# Fitting a minibinder to the ribonuclease P protein

How does a small protein grip a surface that is both oily and positively charged? Our site, on the ribonuclease P protein component from Gammaproteobacteria, sets exposed phenylalanines and leucines among lysines and arginines. Covering a nonpolar patch is generally favorable, but stripping water from the charges beside it has a cost.

The target sequence is: MTSYTFTRELRLLTPAQFKSVFSNPIKASSAEITLLAIPNSEQHPRLGLTVAKRYVKRANQRNRIKRVIRDSFRLNQHNIPHLDIVVLVRNGVMEMENAELNKLIEKLWRKLSRRYNG

Our 85-residue minibinder starts as: DPEKEVKKVLKKLRKALKTGSFDVTFVKLDGKIVSESASIGDSKKEFIKKAKNVLINQFFYAMELGNDDLKDEVGDVLLPFYDLQ

Structure prediction before any mutation:
Amino acid sequence: MTSYTFTRELRLLTPAQFKSVFSNPIKASSAEITLLAIPNSEQHPRLGLTVAKRYVKRANQRNRIKRVIRDSFRLNQHNIPHLDIVVLVRNGVMEMENAELNKLIEKLWRKLSRRYNG
Amino acid sequence: DPEKEVKKVLKKLRKALKTGSFDVTFVKLDGKIVSESASIGDSKKEFIKKAKNVLINQFFYAMELGNDDLKDEVGDVLLPFYDLQ
Repeated sequence: MTSYTFTRELRLLTPAQFKSVFSNPIKASSAEITLLAIPNSEQHPRLGLTVAKRYVKRANQRNRIKRVIRDSFRLNQHNIPHLDIVVLVRNGVMEMENAELNKLIEKLWRKLSRRYNG
Repeated sequence: DPEKEVKKVLKKLRKALKTGSFDVTFVKLDGKIVSESASIGDSKKEFIKKAKNVLINQFFYAMELGNDDLKDEVGDVLLPFYDLQ
């Protein structure tokens, strides 16, 4: 059975994991969202999220944005290359409805995959 | 107050994107207090490198503090330095 749960193993949790990503990442971005990524030695991708108060002042909206991105990652986990990925949001993300945000992040997973493979 | 100290560093580094220089003191994960300074006029490469190092350390310090909002704010300040490269 293929699992689509967002387990603890799918998360970037430690400074060392984040340090690896920040050192010399592959970048895929839009105006609203940047992905920084580095290949890992796991059997799956891993996700770290940042949603700064500067762009999303209300906590419930920050939680909404994180949830949409986590759900997209969870559902695409078997199609994303084995990368450690940090998501950073920028201006404009709060104004996006869930469907629009989901379309954007799915496009970015594909863009990241092309840059990793290409 | 560790959180206020991180916020002071973030303010200075955000300003440095406009002014081209910074001089900051920050706490590393191992507890050591370190001073760092750079000017883009001296070396753009070193300015970016030192700024990123400071901010990556503050990202980790915010994680150690368990302050997810602060960690995310550090990420926001860090990101423009990847655009400069």

Every structure and binding outcome here is a computational prediction, with nothing measured. The binder faces the target mainly through its second and third helices, and each design adds mutations to the running best, initially the starting binder.

## The third helix and its neighbors

The predicted verdict on L79A with Y82F is reduced binding. Alanine no longer reaches target T34, and phenylalanine, lacking a hydroxyl, loses the hydrogen bond to the backbone of target F22. A backbone hydrogen bond to target K27 appears, but binder D69 loses its salt bridge to target R62. We keep the starting binder.

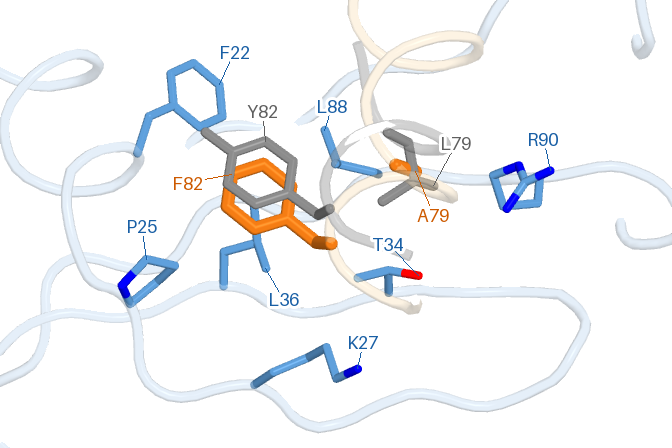
Y82F and L79A near target F22, P25, T34 and L88, with old side chains gray, new ones orange and target residues blue. Here and below, any dashes link polar atoms that lie close in one sampled model; the text counts only contacts that most of the models share.

Of the two, the running best and the D69Y plus L79T variant, the better predicted binder is the running best, by far. Tyrosine still touches target K53 but cannot replace aspartate's salt bridges to target K53 and R62. Threonine loses target T34, and binder D68 parts from target K66. New hydrogen bonds from binder E73 to the target backbone apparently do not compensate.

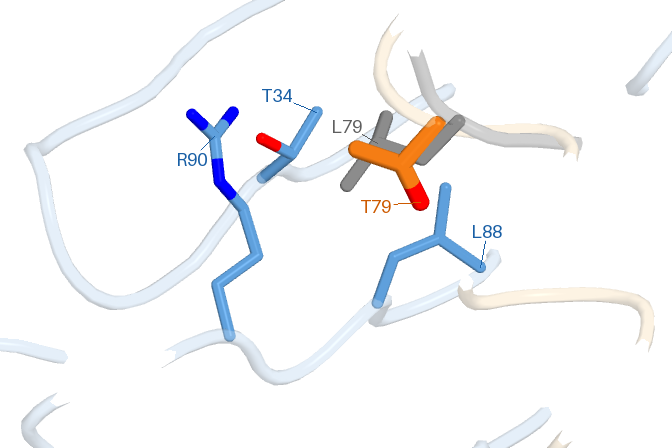
L79T beside target T34, L88 and R90.

In our computational screen, K71R with L79A is predicted to strengthen binding, and both carry forward. Arginine keeps lysine's hydrogen bond to the backbone of target L49, perhaps with better geometry. Alanine again gives up target T34, and salt bridges to target R62 and K66 disappear elsewhere, so the contacts do not explain the gain.

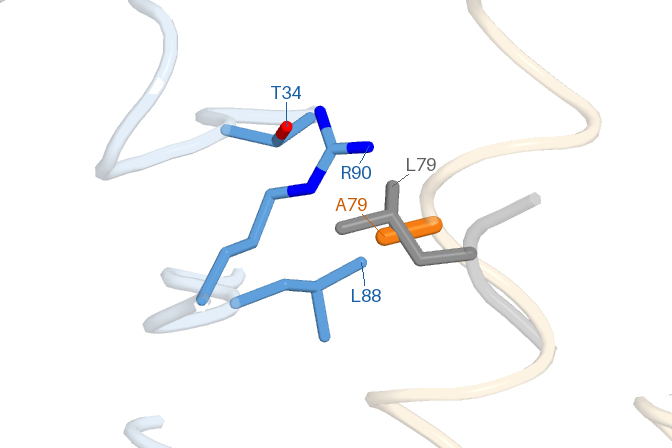
L79A beside target T34, L88 and R90.

F59Y with D72H leaves the binder's modelled hold on the target far looser than that of the running best. Tyrosine stays against target F18 and F22 but loses T50. Binder D72 lies against target T50 and V51 and hydrogen-bonds to the V51 backbone, whereas histidine touches target V89 instead. Both larger side chains may fit poorly along this strand.

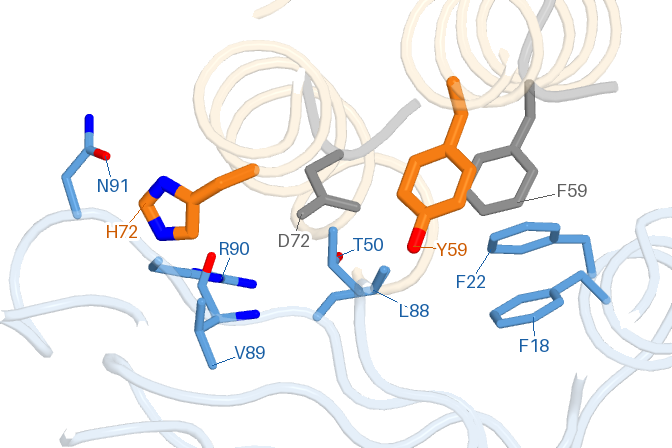
D72H and F59Y among target F18, F22, T50 and V89.

Introduced into this binder, R71Q with Y82L is a large predicted setback for binding. The variant cannot be placed reliably on the target, so we have no new contacts to read. The original side chains hydrogen-bond to the backbone at target L49 and F22, respectively, and may help orient the helix.

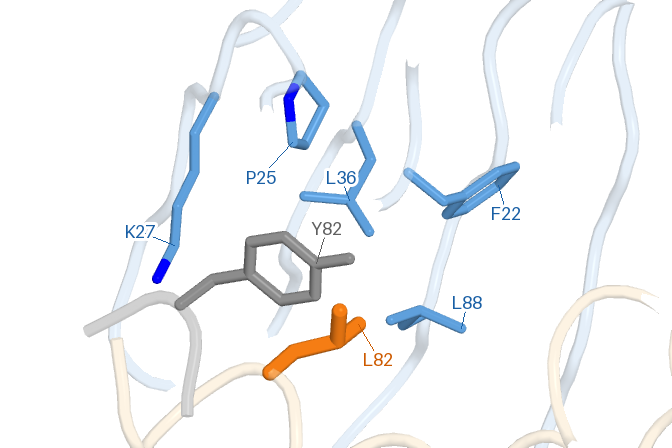
Y82L with target F22, P25, K27 and L36.

The D76T and L78V mutations together boost predicted affinity, giving a new running best. Threonine trades target A52 and a hydrogen bond to target Y55 for contact with target R54, while still touching Y55. Valine keeps target F22 and adds L88. Binder D72 and E73 also gain contact with target A52 and R54, respectively, suggesting a snugger fit against that loop.

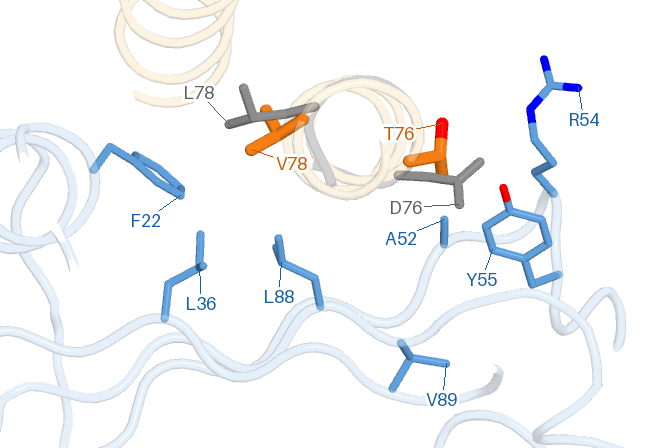
D76T and L78V among target F22, R54, Y55 and L88.

## The target's helix and its basic loop

The computed verdict on F60A with V78L is improved binding, and we keep both, returning position 78 to leucine. Binder F60, by now touching only target P15, gives way to an alanine against target K19. Binder I56 also reaches K19, and binder E64 meets P15. Leucine loses target L88, and binder A79 loses target R90. Removing the ring may let the second helix settle closer, though neither mutation is tested alone.

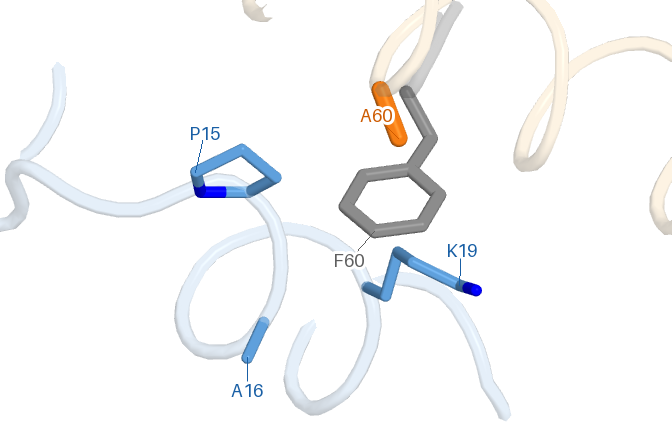
F60A beside target P15, A16 and K19.

Between the running best and the E73D plus A79L variant, neither is clearly the better predicted binder, so the running best stays. Aspartate keeps the salt bridge to target R54 but no longer nestles against it. Leucine adds target T34 and R90 to its contact with L88. The effects may be small, or they may cancel.

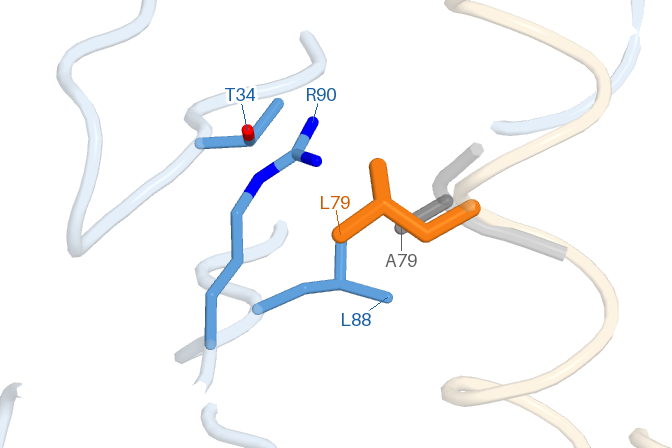
A79L beside target T34, L88 and R90.

In our screen, D72V with T76Y is predicted to weaken binding greatly. Valine keeps aspartate's neighbors, but its side chain cannot hydrogen-bond to target V51. Tyrosine exchanges target R54 for R90. Binder R71 also loses its bond to target L49, and binder F59 leaves target T50, suggesting a disturbance that spreads.

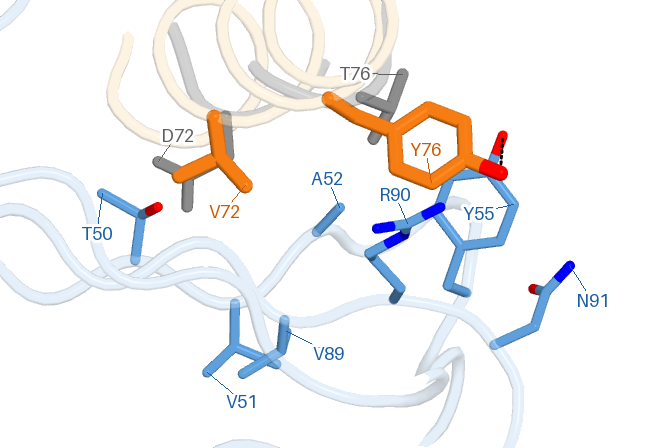
T76Y and D72V among target T50, V51, Y55 and R90.

## The aromatic patch and the target's backbone

I56V with Y82D leaves the predicted hold looser than that of the running best. Valine preserves contact with target K19 and F22. Aspartate forms a salt bridge to target K27 but gives up tyrosine's hydrogen bonds and its seat on target F22, P25 and L36. An ion pair seems a poor exchange for that fit.

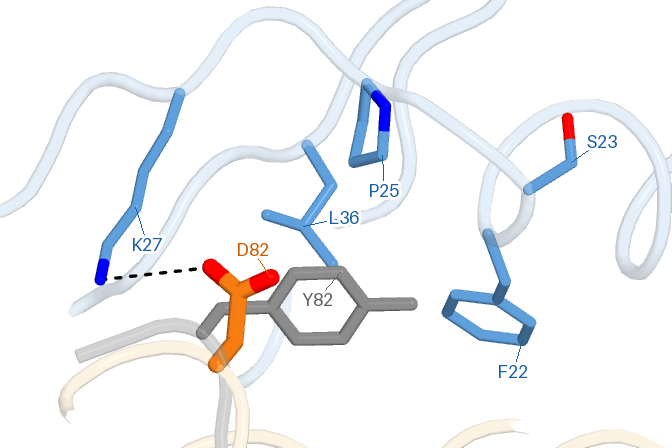
Y82D near target F22, P25, K27 and L36.

Introduced together, R71F and Y82S are a large setback for modelled binding. Phenylalanine loses the hydrogen bond to target L49 and rests on target F18 and T50, the very residues that binder F59 now leaves, so the rings may compete for space. Serine retains only the backbone hydrogen bond to target K27.

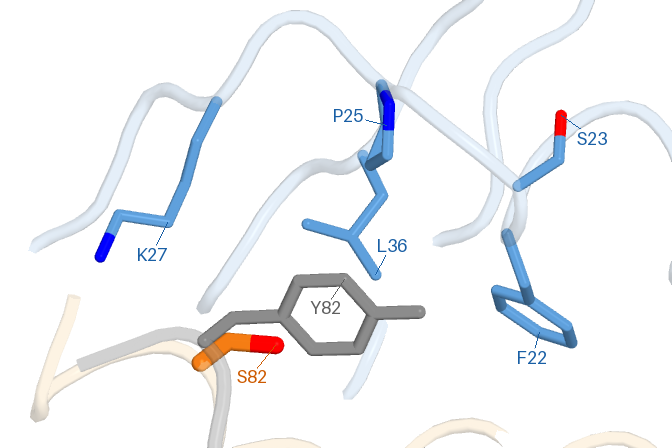
Y82S near target F22, P25, K27 and L36.

The R71V and D72E mutations compromise predicted affinity. Valine finds no lasting partner, and glutamate only grazes target T50 and K66, so the hydrogen bonds to target L49 and V51 are gone. Glutamate preserves the charge, which suggests that side-chain length matters at binder position 72.

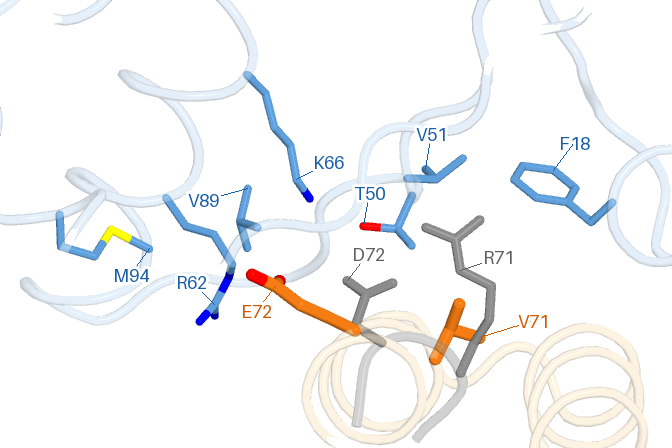
D72E and R71V among target F18, T50, V51 and K66.

The predicted verdict on D72W with Y82R is sharply reduced binding. No dependable arrangement of the complex emerges. We can only infer that a bulky indole suits the space by target V51 poorly, or that arginine is unwelcome beside target K27, where tyrosine covers nonpolar surface.

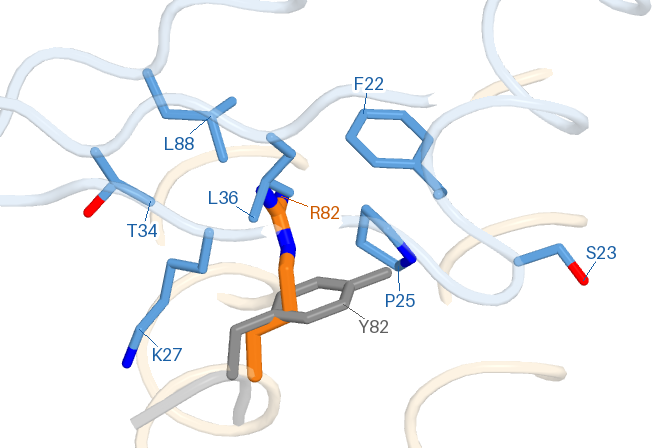
Y82R, with the variant laid onto the earlier design's pose, near target F22, P25, K27 and L36.

Of the running best and the D72N plus A79S variant, neither is predicted to bind appreciably better, and we keep the former. Asparagine reproduces aspartate's contacts with target T50, V51 and A52, including the hydrogen bond, while serine touches target L88 as alanine does. Shape and hydrogen bonding thus appear to matter more than charge at binder position 72.

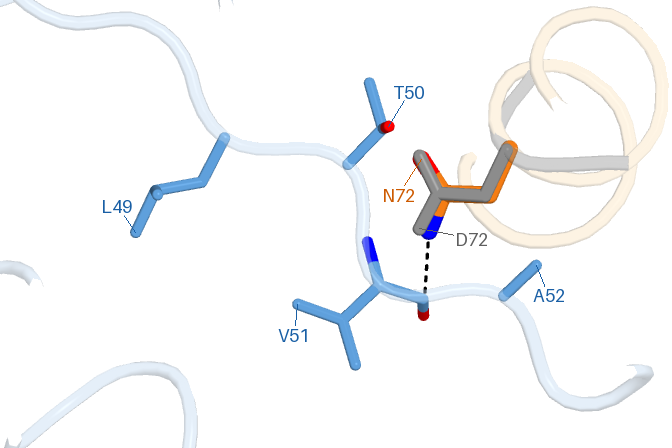
D72N beside target L49, T50, V51 and A52.

## The second helix and the end of the third

In our screen, Q58L with M63E is predicted to weaken binding. Binder position 58 has no persistent contact before or after. Methionine lies across target T14, P15 and F18, whereas glutamate loses T14 and brings a charge to a largely nonpolar patch. That may outweigh the new hydrogen bonds elsewhere, to target K19 and K53.

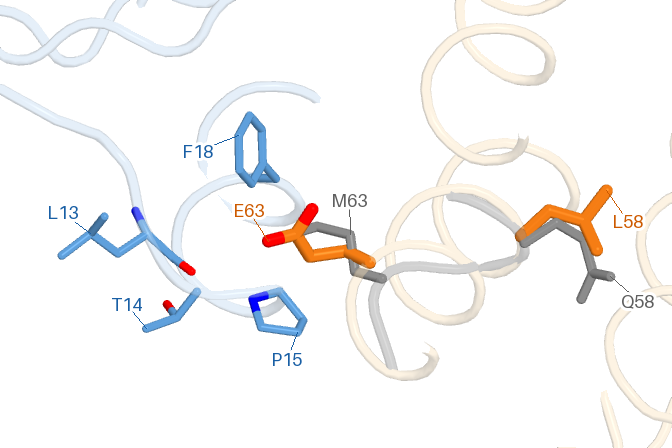
M63E and Q58L with target L13, T14, P15 and F18.

T76I with Y82W leaves the computed hold far looser than that of the running best. Isoleucine adds target A52, tryptophan keeps tyrosine's nonpolar partners, and binder E73 no longer lies against target R54. The hydrogen bond to the backbone of target F22 is lost, which may contribute, but the contacts do not fully explain so large a drop.

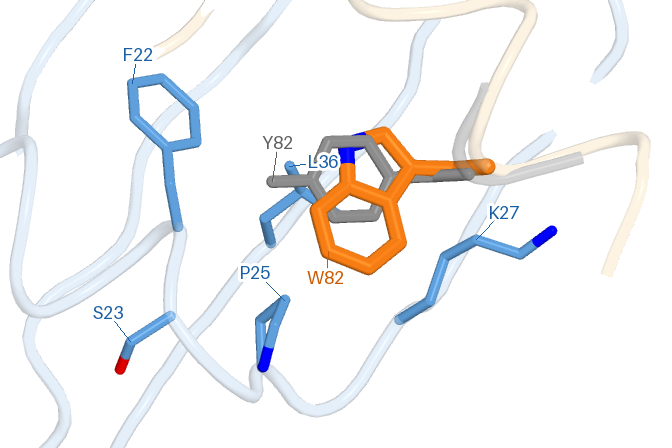
Y82W near target F22, P25, K27 and L36.

Introduced into this binder, N57E with Y82P is a predicted setback. Glutamate turns a glancing contact with target K19 into a salt bridge. Proline, however, keeps none of tyrosine's contacts and may distort the end of the helix, where binder D83 loses its salt bridge to target R90.

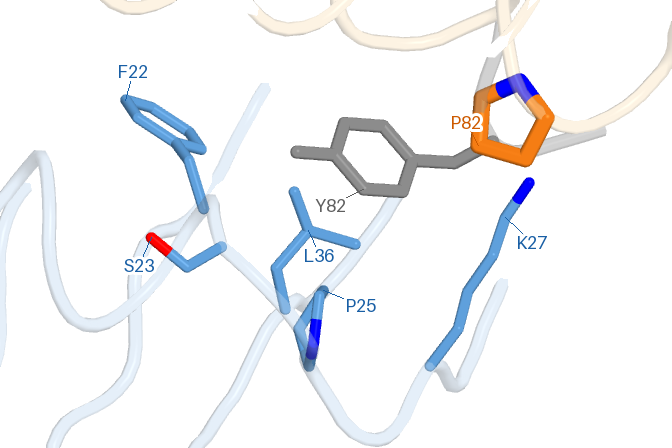
Y82P near target F22, P25, K27 and L36.

## The interface as a whole

The best design overall carries F60A, K71R, D76T and L79A. It is predicted to bind far better than the starting binder, and its interface is modelled with confidence.

Its sequence is: DPEKEVKKVLKKLRKALKTGSFDVTFVKLDGKIVSESASIGDSKKEFIKKAKNVLINQFAYAMELGNDDLRDEVGTVLAPFYDLQ

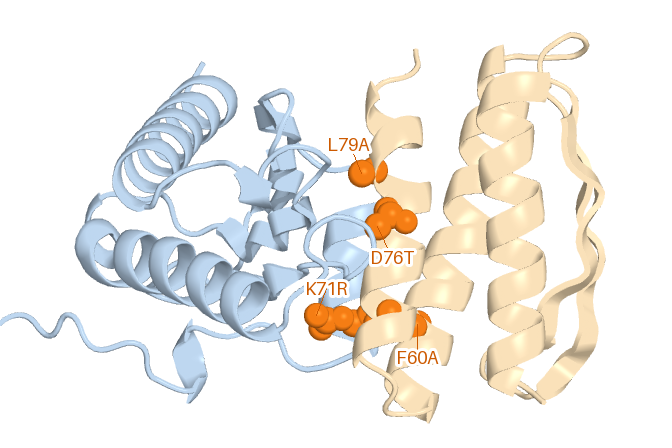
The final complex, with the target pale blue, the binder pale orange and side chains that differ from the start as orange spheres.

So what does this target want? Because mutations come in pairs, our conclusions about single positions are inferences. The predictions favor binder side chains that hydrogen-bond to the target's backbone: arginine at 71 for target L49, aspartate or asparagine at 72 for target V51, and tyrosine at 82 for target F22, with its ring also covering target P25 and L36.

They also favor keeping binder I56, F59, M63 and L78 as a nonpolar cover over target F18 and F22. Alanine at binder position 60 and threonine at 76 accompany predicted gains, while 79 appears to accept alanine, serine or leucine. Around the rim, the binder's acidic D69, E73 and D83 pair with the target's lysines and arginines.

The predictions disfavor designs that replace binder Y82, even with another aromatic residue, that put a longer, bulkier or nonpolar side chain at 72, that drop the long basic residue at 71, or that bring a negative charge to 63. Basic as this target is, a new salt bridge is not expected to make up for lost packing and lost hydrogen bonds to its backbone.